User: The target is an archaeal SWIM-type domain-containing protein: MNTDLSRMEKENPELFQEAYEAVKAKRVKKYVFKPGDRVRWVVVGKTRDYLVLPEAGYCSCEDFFFRVMSHEKPLCYHLLAVKIAQMTEMYTVIEETMDWHEKLMNEWVFYERA

The starting nanobody, numbered sequentially, is: EVQLVESGGGLVQPGGSLRLSCAASGFTSKYFEDSWVRQAPGKGLEWIGRINSGGGTGYNPSLESLVTISRDNSKNTLYLQMNSLRAEDTATYYCARLDFVEVGNYLDVQLYWGQGTTVTVSS

Predicted complex (target, then binder):
Amino acid sequence: MNTDLSRMEKENPELFQEAYEAVKAKRVKKYVFKPGDRVRWVVVGKTRDYLVLPEAGYCSCEDFFFRVMSHEKPLCYHLLAVKIAQMTEMYTVIEETMDWHEKLMNEWVFYERA
Amino acid sequence: EVQLVESGGGLVQPGGSLRLSCAASGFTSKYFEDSWVRQAPGKGLEWIGRINSGGGTGYNPSLESLVTISRDNSKNTLYLQMNSLRAEDTATYYCARLDFVEVGNYLDVQLYWGQGTTVTVSS
């Protein structure tokens, strides 16, 4: 039984619903970079994509710093979406070469485009 | 050994300007996000803004018109320029780094803090 998923929903029902809709919409991507099989979790957003590090509790969205500093911001739905996607296996796998890793990391974390 | 060291704090009159520096050393990661954070006496931490390793910035909306964050990559140093200082800007100012580190085939992030530099705005 997936008790962690049920707990997440009880703790933050509105955020959970937003995250679950993102998962159902296939917005969670697992990038696997070759060679070396480096894994990057990404949530596709409206204007940019977001890097998520689920074990560290990090997301490249703007709410991360406010959450860390103030405890007044809720968890961002991107982080929760990756956790749900991992538990349910509802994500898209994207294989890329390491040639693209630096460019994609810049997009995901720094969201600047030439 | 990684290290963040702030400098440039001191006493400044209201309406004055000040530039703080944060020198980073020992870091080897290609990707990081640096922030300035302040803590006024008896208050909680207040995030000022960030600059990432690619040069992108983001600011606390309430402070955006008063501060500028920049970085000199050749010196591995970040800066906080503050203008039109007021008594409520009296605080200890910290730099902090979110450093992205490879762990096996995953990416992790580690948070480092400097020791802080004190700014006093007083007549």
């Amino acid at each position: 039984m997936n008790t962690d998923l049920s707990r997440m929903e009880k703790e933050n029902p509105e955020l959970f619903q937003e995250a679950y809709e993102a998962v159902k919409a296939k917005r969670v991507k697992k990038y696997v970079f070759k060679p070396g099989d480096r894994v990057r979790w990404v949530v596709v957003g409206k204007t940019r994509d977001y890097l998520v590090l689920p074990e560290a509790g990090y997301c490249s969205c703007e709410d991360f710093f406010f959450r860390v500093m103030s405890h007044e911001k809720p968890l961002c739905y991107h982080l929760l979406a990756v956790k749900i996607a991992q538990m349910t296996e509802m994500y898209t796998v994207i294989e890329e070469t390491m040639d693209w890793h630096e460019k994609l990391m810049n997009e995901w974390v720094f969201y600047e485009r030439a | 050994e990684v290290q963040l060291v702030e400098s440039g704090g001191g006493l400044v009159q209201p309406g004055g300007s000040l530039r703080l520096s944060c020198a980073a050393s020992g870091f080897t990661s290609k990707y990081f996000e640096d922030s300035w954070v302040r803590q006024a006496p008896g208050k909680g931490l207040e995030w000022i803004g960030r600059i990432n390793s690619g040069g992108g910035t983001g600011y606390n909306p309430s402070l955006e018109s008063l501060v500028t964050i920049s970085r000199d990559n050749s010196k591995n140093t970040l800066y906080l320029q503050m203008n039109s200082l007021r008594a409520e800007d009296t605080a200890t100012y910290y730099c902090a780094r979110l450093d992205f580190v490879e762990v096996g085939n995953y990416l992790d992030v580690q948070l480092y803090w400097g020791q802080g530099t004190t700014v006093t705005v007083s007549s």

Model: Every structure and binding outcome here is computed, not measured.

User: Can you tell me whether alanine in place of the binder's Gly54, valine in place of Glu102 and glycine in place of Asn105 improve or worsen binding?

Model: They greatly worsen predicted binding, so the starting design remains the parent. In its CDR3, Glu102 forms salt bridges with target Arg38 and Arg40, and Asn105 pairs backbones with target Val39; Gly54 in CDR2 only grazes the target. The variant has no reliable pose, but losing the negative charge may contribute.

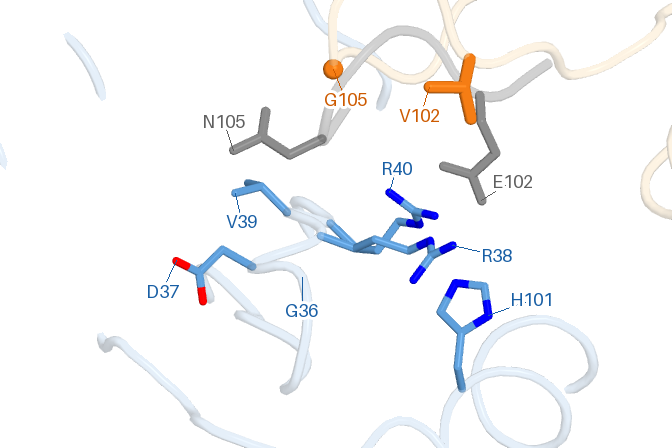
Glycine in place of Asn105 and valine in place of Glu102, overlaid on the parent's pose (old side chains gray, new orange), near target Arg38, Val39 and Arg40 (blue). Here and below, any dashes link polar atoms that lie close in one sampled model; a bond that most other predictions lack is treated as absent in the text.

User: True or false: glutamate in place of Tyr31, valine in place of Leu98 and serine in place of Phe100 strengthen binding.

Model: False; modelled binding gets far weaker. Tyr31 in CDR1 rests against target Met105 and Phe110, while CDR3's Leu98 and Phe100 cover target Phe65, Leu53 and Tyr58. No convincing complex emerges, plausibly because so much hydrophobic surface disappears.

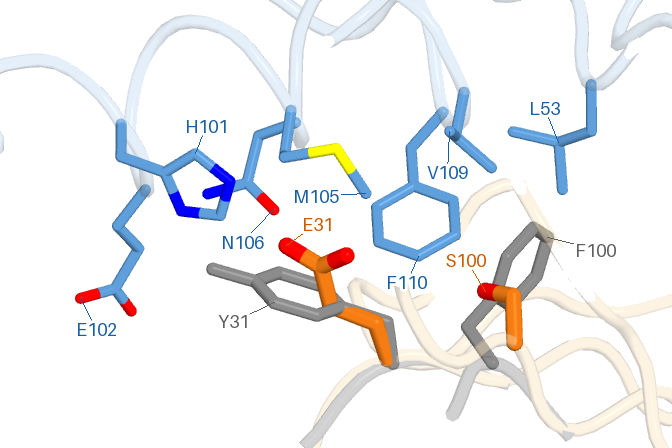
Glutamate in place of Tyr31 and serine in place of Phe100, overlaid on the parent's pose near target Leu53, Met105 and Phe110.

User: Can the variant with tyrosine in place of Phe32 and proline in place of Asn105 out-bind the parent?

Model: No, it is predicted to tie, and is not kept. Position 32 in CDR1 hardly engages the target either way. Proline retains the backbone hydrogen bond to target Val39 and trades contact with target Asp37 for a backbone bond to Arg40.

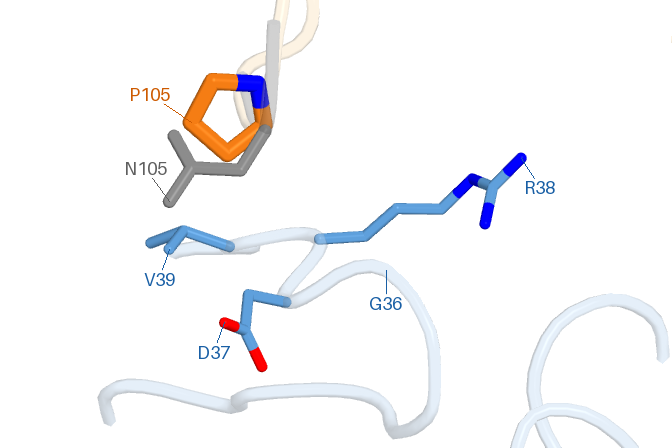
Proline in place of Asn105, beside target Asp37, Arg38 and Val39.

User: Does asparagine in place of Arg50 make this a weaker binder?

Model: No, computed binding is about unchanged, and the parent stays. This CDR2 position loses contact with target Phe65, while binder Ser35 gains it. The arginine seems dispensable.

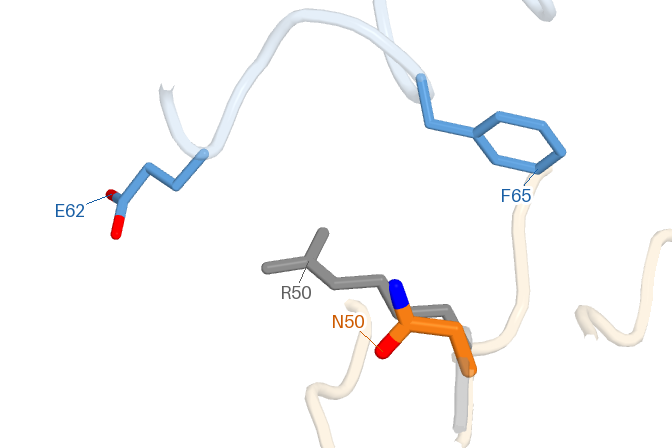
Asparagine in place of Arg50, near target Glu62 and Phe65.

User: Do leucine in place of Glu33 and alanine in place of the binder's Val109 improve or worsen binding?

Model: Neither; the prediction looks neutral, and both are dropped. In CDR1, leucine replaces a hydrogen bond to target Tyr58 with packing against it. In CDR3, alanine loses most of valine's contact with target Leu53 and Tyr58. The effects may be small or may cancel.

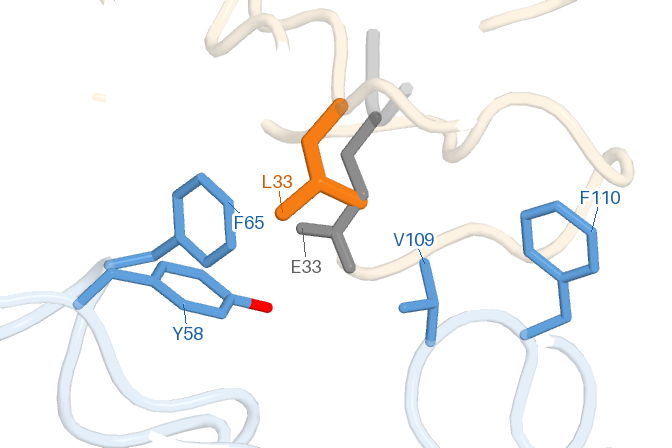
Leucine in place of Glu33, near target Tyr58 and Phe65.

User: True or false: glycine in place of Asn52 and proline in place of Asn105 strengthen binding.

Model: True, predicted binding improves, and this becomes the parent. Glycine in CDR2 largely releases target Phe110, and Pro105 again makes backbone bonds to target Val39 and Arg40. Binder Tyr31 gains a hydrogen bond to target His101, while binder Glu102 loses its bridge to Arg40. Proline may steady CDR3, but it also featured in a tie, so neither mutation earns sole credit.

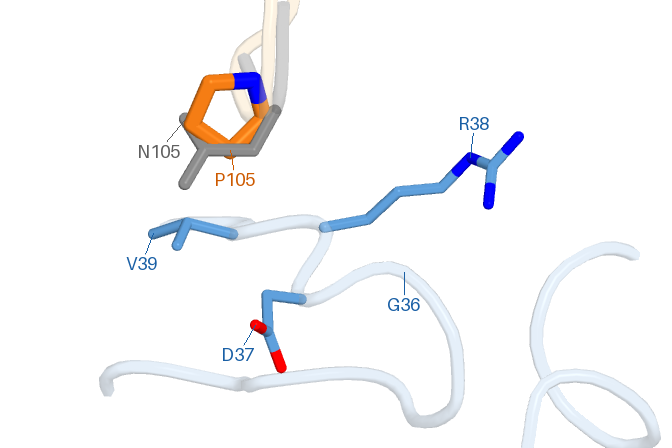
Proline in place of Asn105, alongside target Gly36 through Val39.

User: Can serine in place of Glu33, proline in place of Phe100 and lysine in place of the binder's Glu102 beat this parent?

Model: No, the variant is expected to fall far short. In the parent, these residues meet target Phe65, the Leu53–Tyr58 patch and Arg38, respectively. Without a dependable pose, the lost ring and a positive charge facing arginine are only suspects.

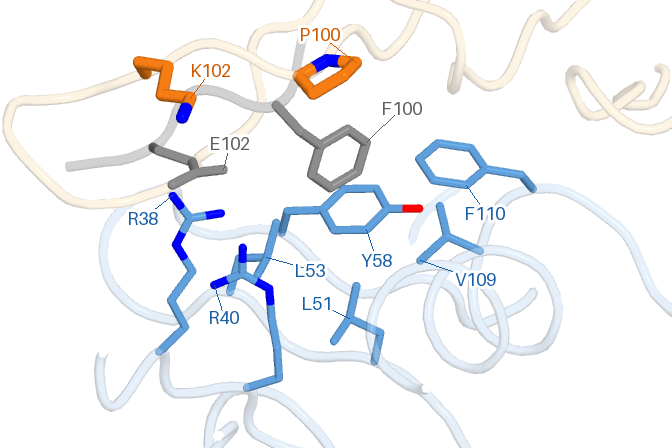
Proline in place of Phe100 and lysine in place of Glu102, near target Arg38, Leu53 and Tyr58.

User: Do phenylalanine in place of Glu33 and glutamine in place of Phe100 weaken the binder?

Model: Yes, severely, according to the prediction. The variant cannot be placed with confidence. Polar glutamine probably substitutes poorly for a ring lying against target Leu53, Tyr58 and Phe110, and a new ring in CDR1 brings no rescue.

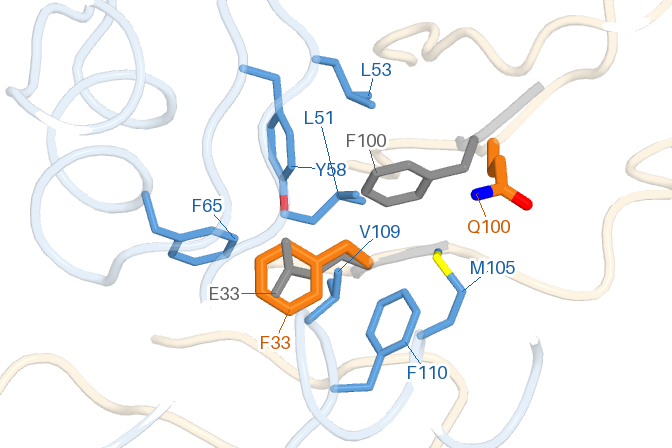
Glutamine in place of Phe100 and phenylalanine in place of Glu33, overlaid on the parent's pose near target Leu53, Tyr58 and Phe65.

User: Do tryptophan in place of Ser35, tyrosine in place of Pro105 and glutamate in place of Leu107 help or hurt?

Model: They badly hurt modelled binding. Tryptophan in CDR1 reaches target Phe65 and Met69, but tyrosine loses proline's backbone bonds. In CDR3, glutamate exchanges leucine's packing against target Arg40, Leu53 and Met105 for a salt bridge to Arg40. The gains apparently cannot offset a loosened CDR3.

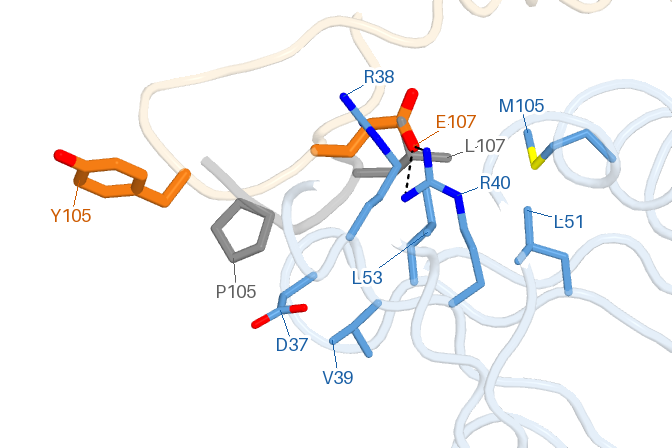
Glutamate in place of Leu107 and tyrosine in place of Pro105, near target Val39, Arg40 and Leu53.

User: True or false: phenylalanine in place of Tyr59, arginine in place of Phe100 and valine in place of Leu107 strengthen binding.

Model: False; computed binding drops sharply. Tyr59 in CDR2 has no lasting target contact, whereas Phe100 and Leu107 both lean on target Leu53. The pose is uncertain, but a charge and a shorter side chain probably suit that greasy patch poorly.

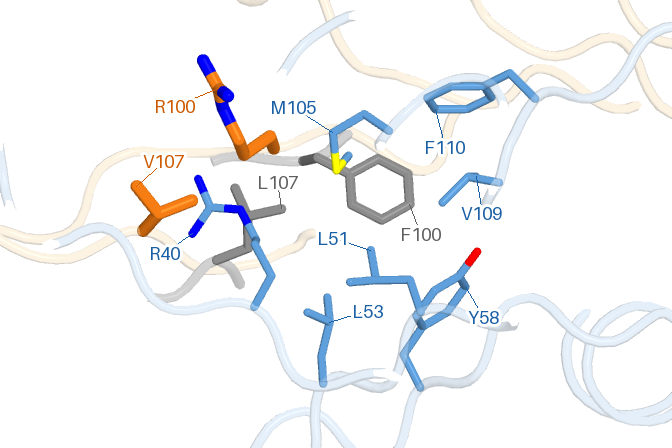
Valine in place of Leu107 and arginine in place of Phe100, overlaid on the parent's pose near target Leu53, Tyr58 and Met105.

User: Can a variant with asparagine in place of Phe32, proline in place of Phe100 and valine in place of Leu107 out-bind the parent?

Model: No, its predicted binding is far weaker. Phe32 merely brushes target Phe110, so disrupting the same two CDR3 residues is the likelier cause, though there is no trustworthy pose to confirm it.

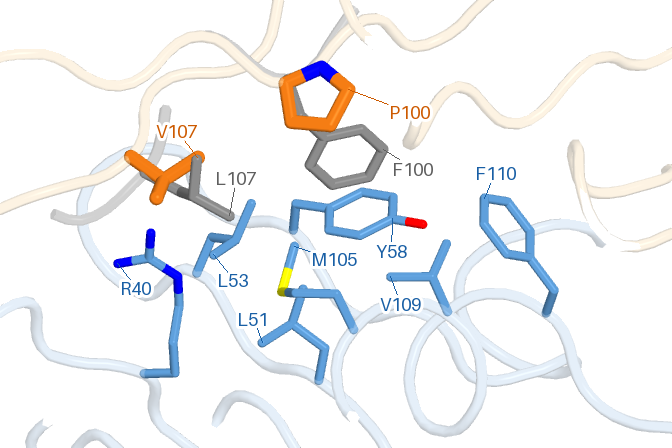
Valine in place of Leu107 and proline in place of Phe100, near target Leu53, Tyr58 and Met105.

User: Does isoleucine in place of Arg50 make this a weaker binder?

Model: No, a stronger one in the prediction, and it becomes the parent. Arginine contacts target Phe65 alone; isoleucine adds target Phe66 and Phe110. Binder Glu33 also regains its hydrogen bond to target Tyr58. Since asparagine here only ties, the benefit seems to come from hydrophobic contact rather than simply removing charge.

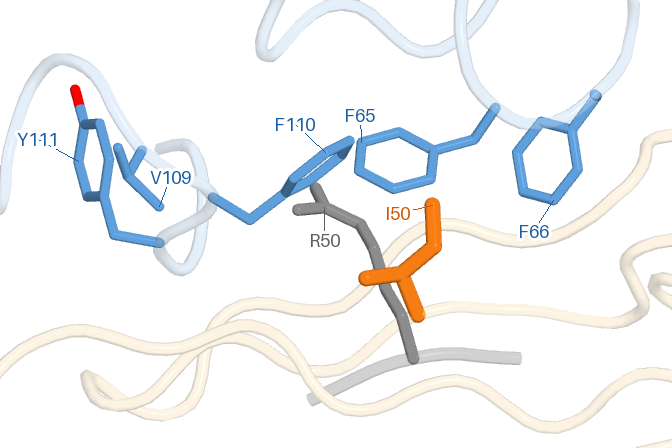
Isoleucine in place of Arg50, among target Phe65, Phe66 and Phe110.

User: Do phenylalanine in place of Glu33 and asparagine in place of the binder's Glu102 improve or worsen binding?

Model: They greatly worsen expected binding. The ring adds contacts with target Ser60 and Tyr111 but cannot keep the hydrogen bond to Tyr58, and asparagine forfeits the salt bridge to target Arg38. Either polar loss could outweigh the extra packing.

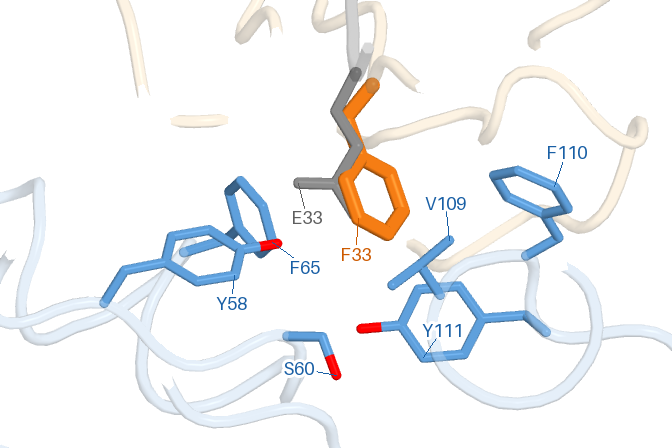
Phenylalanine in place of Glu33, near target Tyr58, Ser60, Phe65 and Tyr111.

User: True or false: alanine in place of Ser29, isoleucine in place of Ser53 and tyrosine in place of Gln110 strengthen binding.

Model: True, modelled binding improves, and all three enter the parent. Unlike serine, Ile53 in CDR2 settles against target Met105, Asn106 and Val109. Binder positions 29 in CDR1 and 110 in CDR3 make no consistent contact before or after. The added packing is a plausible cause, though no round isolates it.

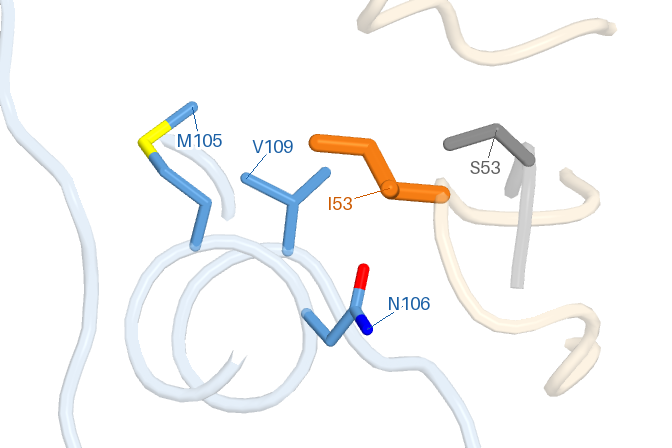
Isoleucine in place of Ser53, beside target Met105, Asn106 and Val109.

User: Can arginine in place of Ile50, serine in place of Ile53 and asparagine in place of Pro105 beat the parent?

Model: No, these reversions are predicted to fall far short. Arg50 loses target Phe66 and sits near the like charge of target Arg48, while Ser53 gives up isoleucine's packing. Asn105 keeps both backbone bonds, which suggests the damage lies mainly in CDR2.

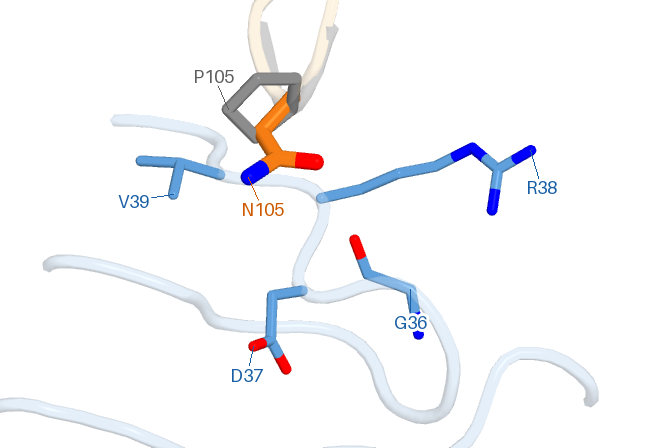
Asparagine in place of Pro105, beside target Asp37, Arg38 and Val39.

User: Does proline in place of Leu107 weaken the binder?

Model: Yes, computed binding is much weaker, so the parent stands. Proline still meets target Arg40 and Leu53 but misses Met105. Leucine's reach probably matters, and proline may also constrain CDR3 unfavorably.

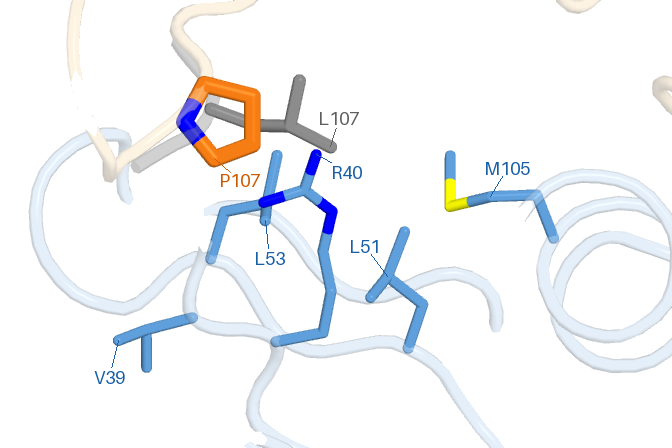
Proline in place of Leu107, near target Arg40, Leu53 and Met105.

User: Which design is best overall?

Model: The current parent, carrying the new Ala29, Ile50, Gly52, Ile53, Pro105 and Tyr110: EVQLVESGGGLVQPGGSLRLSCAASGFTAKYFEDSWVRQAPGKGLEWIGIIGIGGGTGYNPSLESLVTISRDNSKNTLYLQMNSLRAEDTATYYCARLDFVEVGPYLDVYLYWGQGTTVTVSS

Its interface is confidently modelled, and its predicted binding is far better than the starting design's.

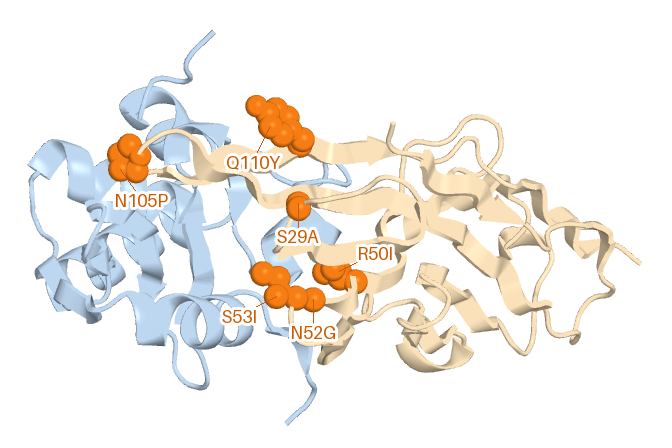
The final complex, with the target pale blue, the binder pale orange and the changed side chains as orange spheres.

User: What does this target want from a binder?

Model: The predictions favor hydrophobic coverage: isoleucine at binder position 50 against target Phe65 and Phe66, leucine at 107 spanning target Leu53 and Met105, and probably isoleucine at 53 and aromatic rings at 31 and 100. Around that core, they favor keeping binder Glu33 bonded to target Tyr58, though leucine appears tolerable, an acid at 102 facing target Arg38, and backbone pairing between position 105 and target Val39.

They disfavor proline at binder position 107. Every variant replacing binder Phe100 or Glu102 also fares much worse, although always with other mutations present. Avoid putting charge on the hydrophobic patches or trading established hydrogen bonds for bulk.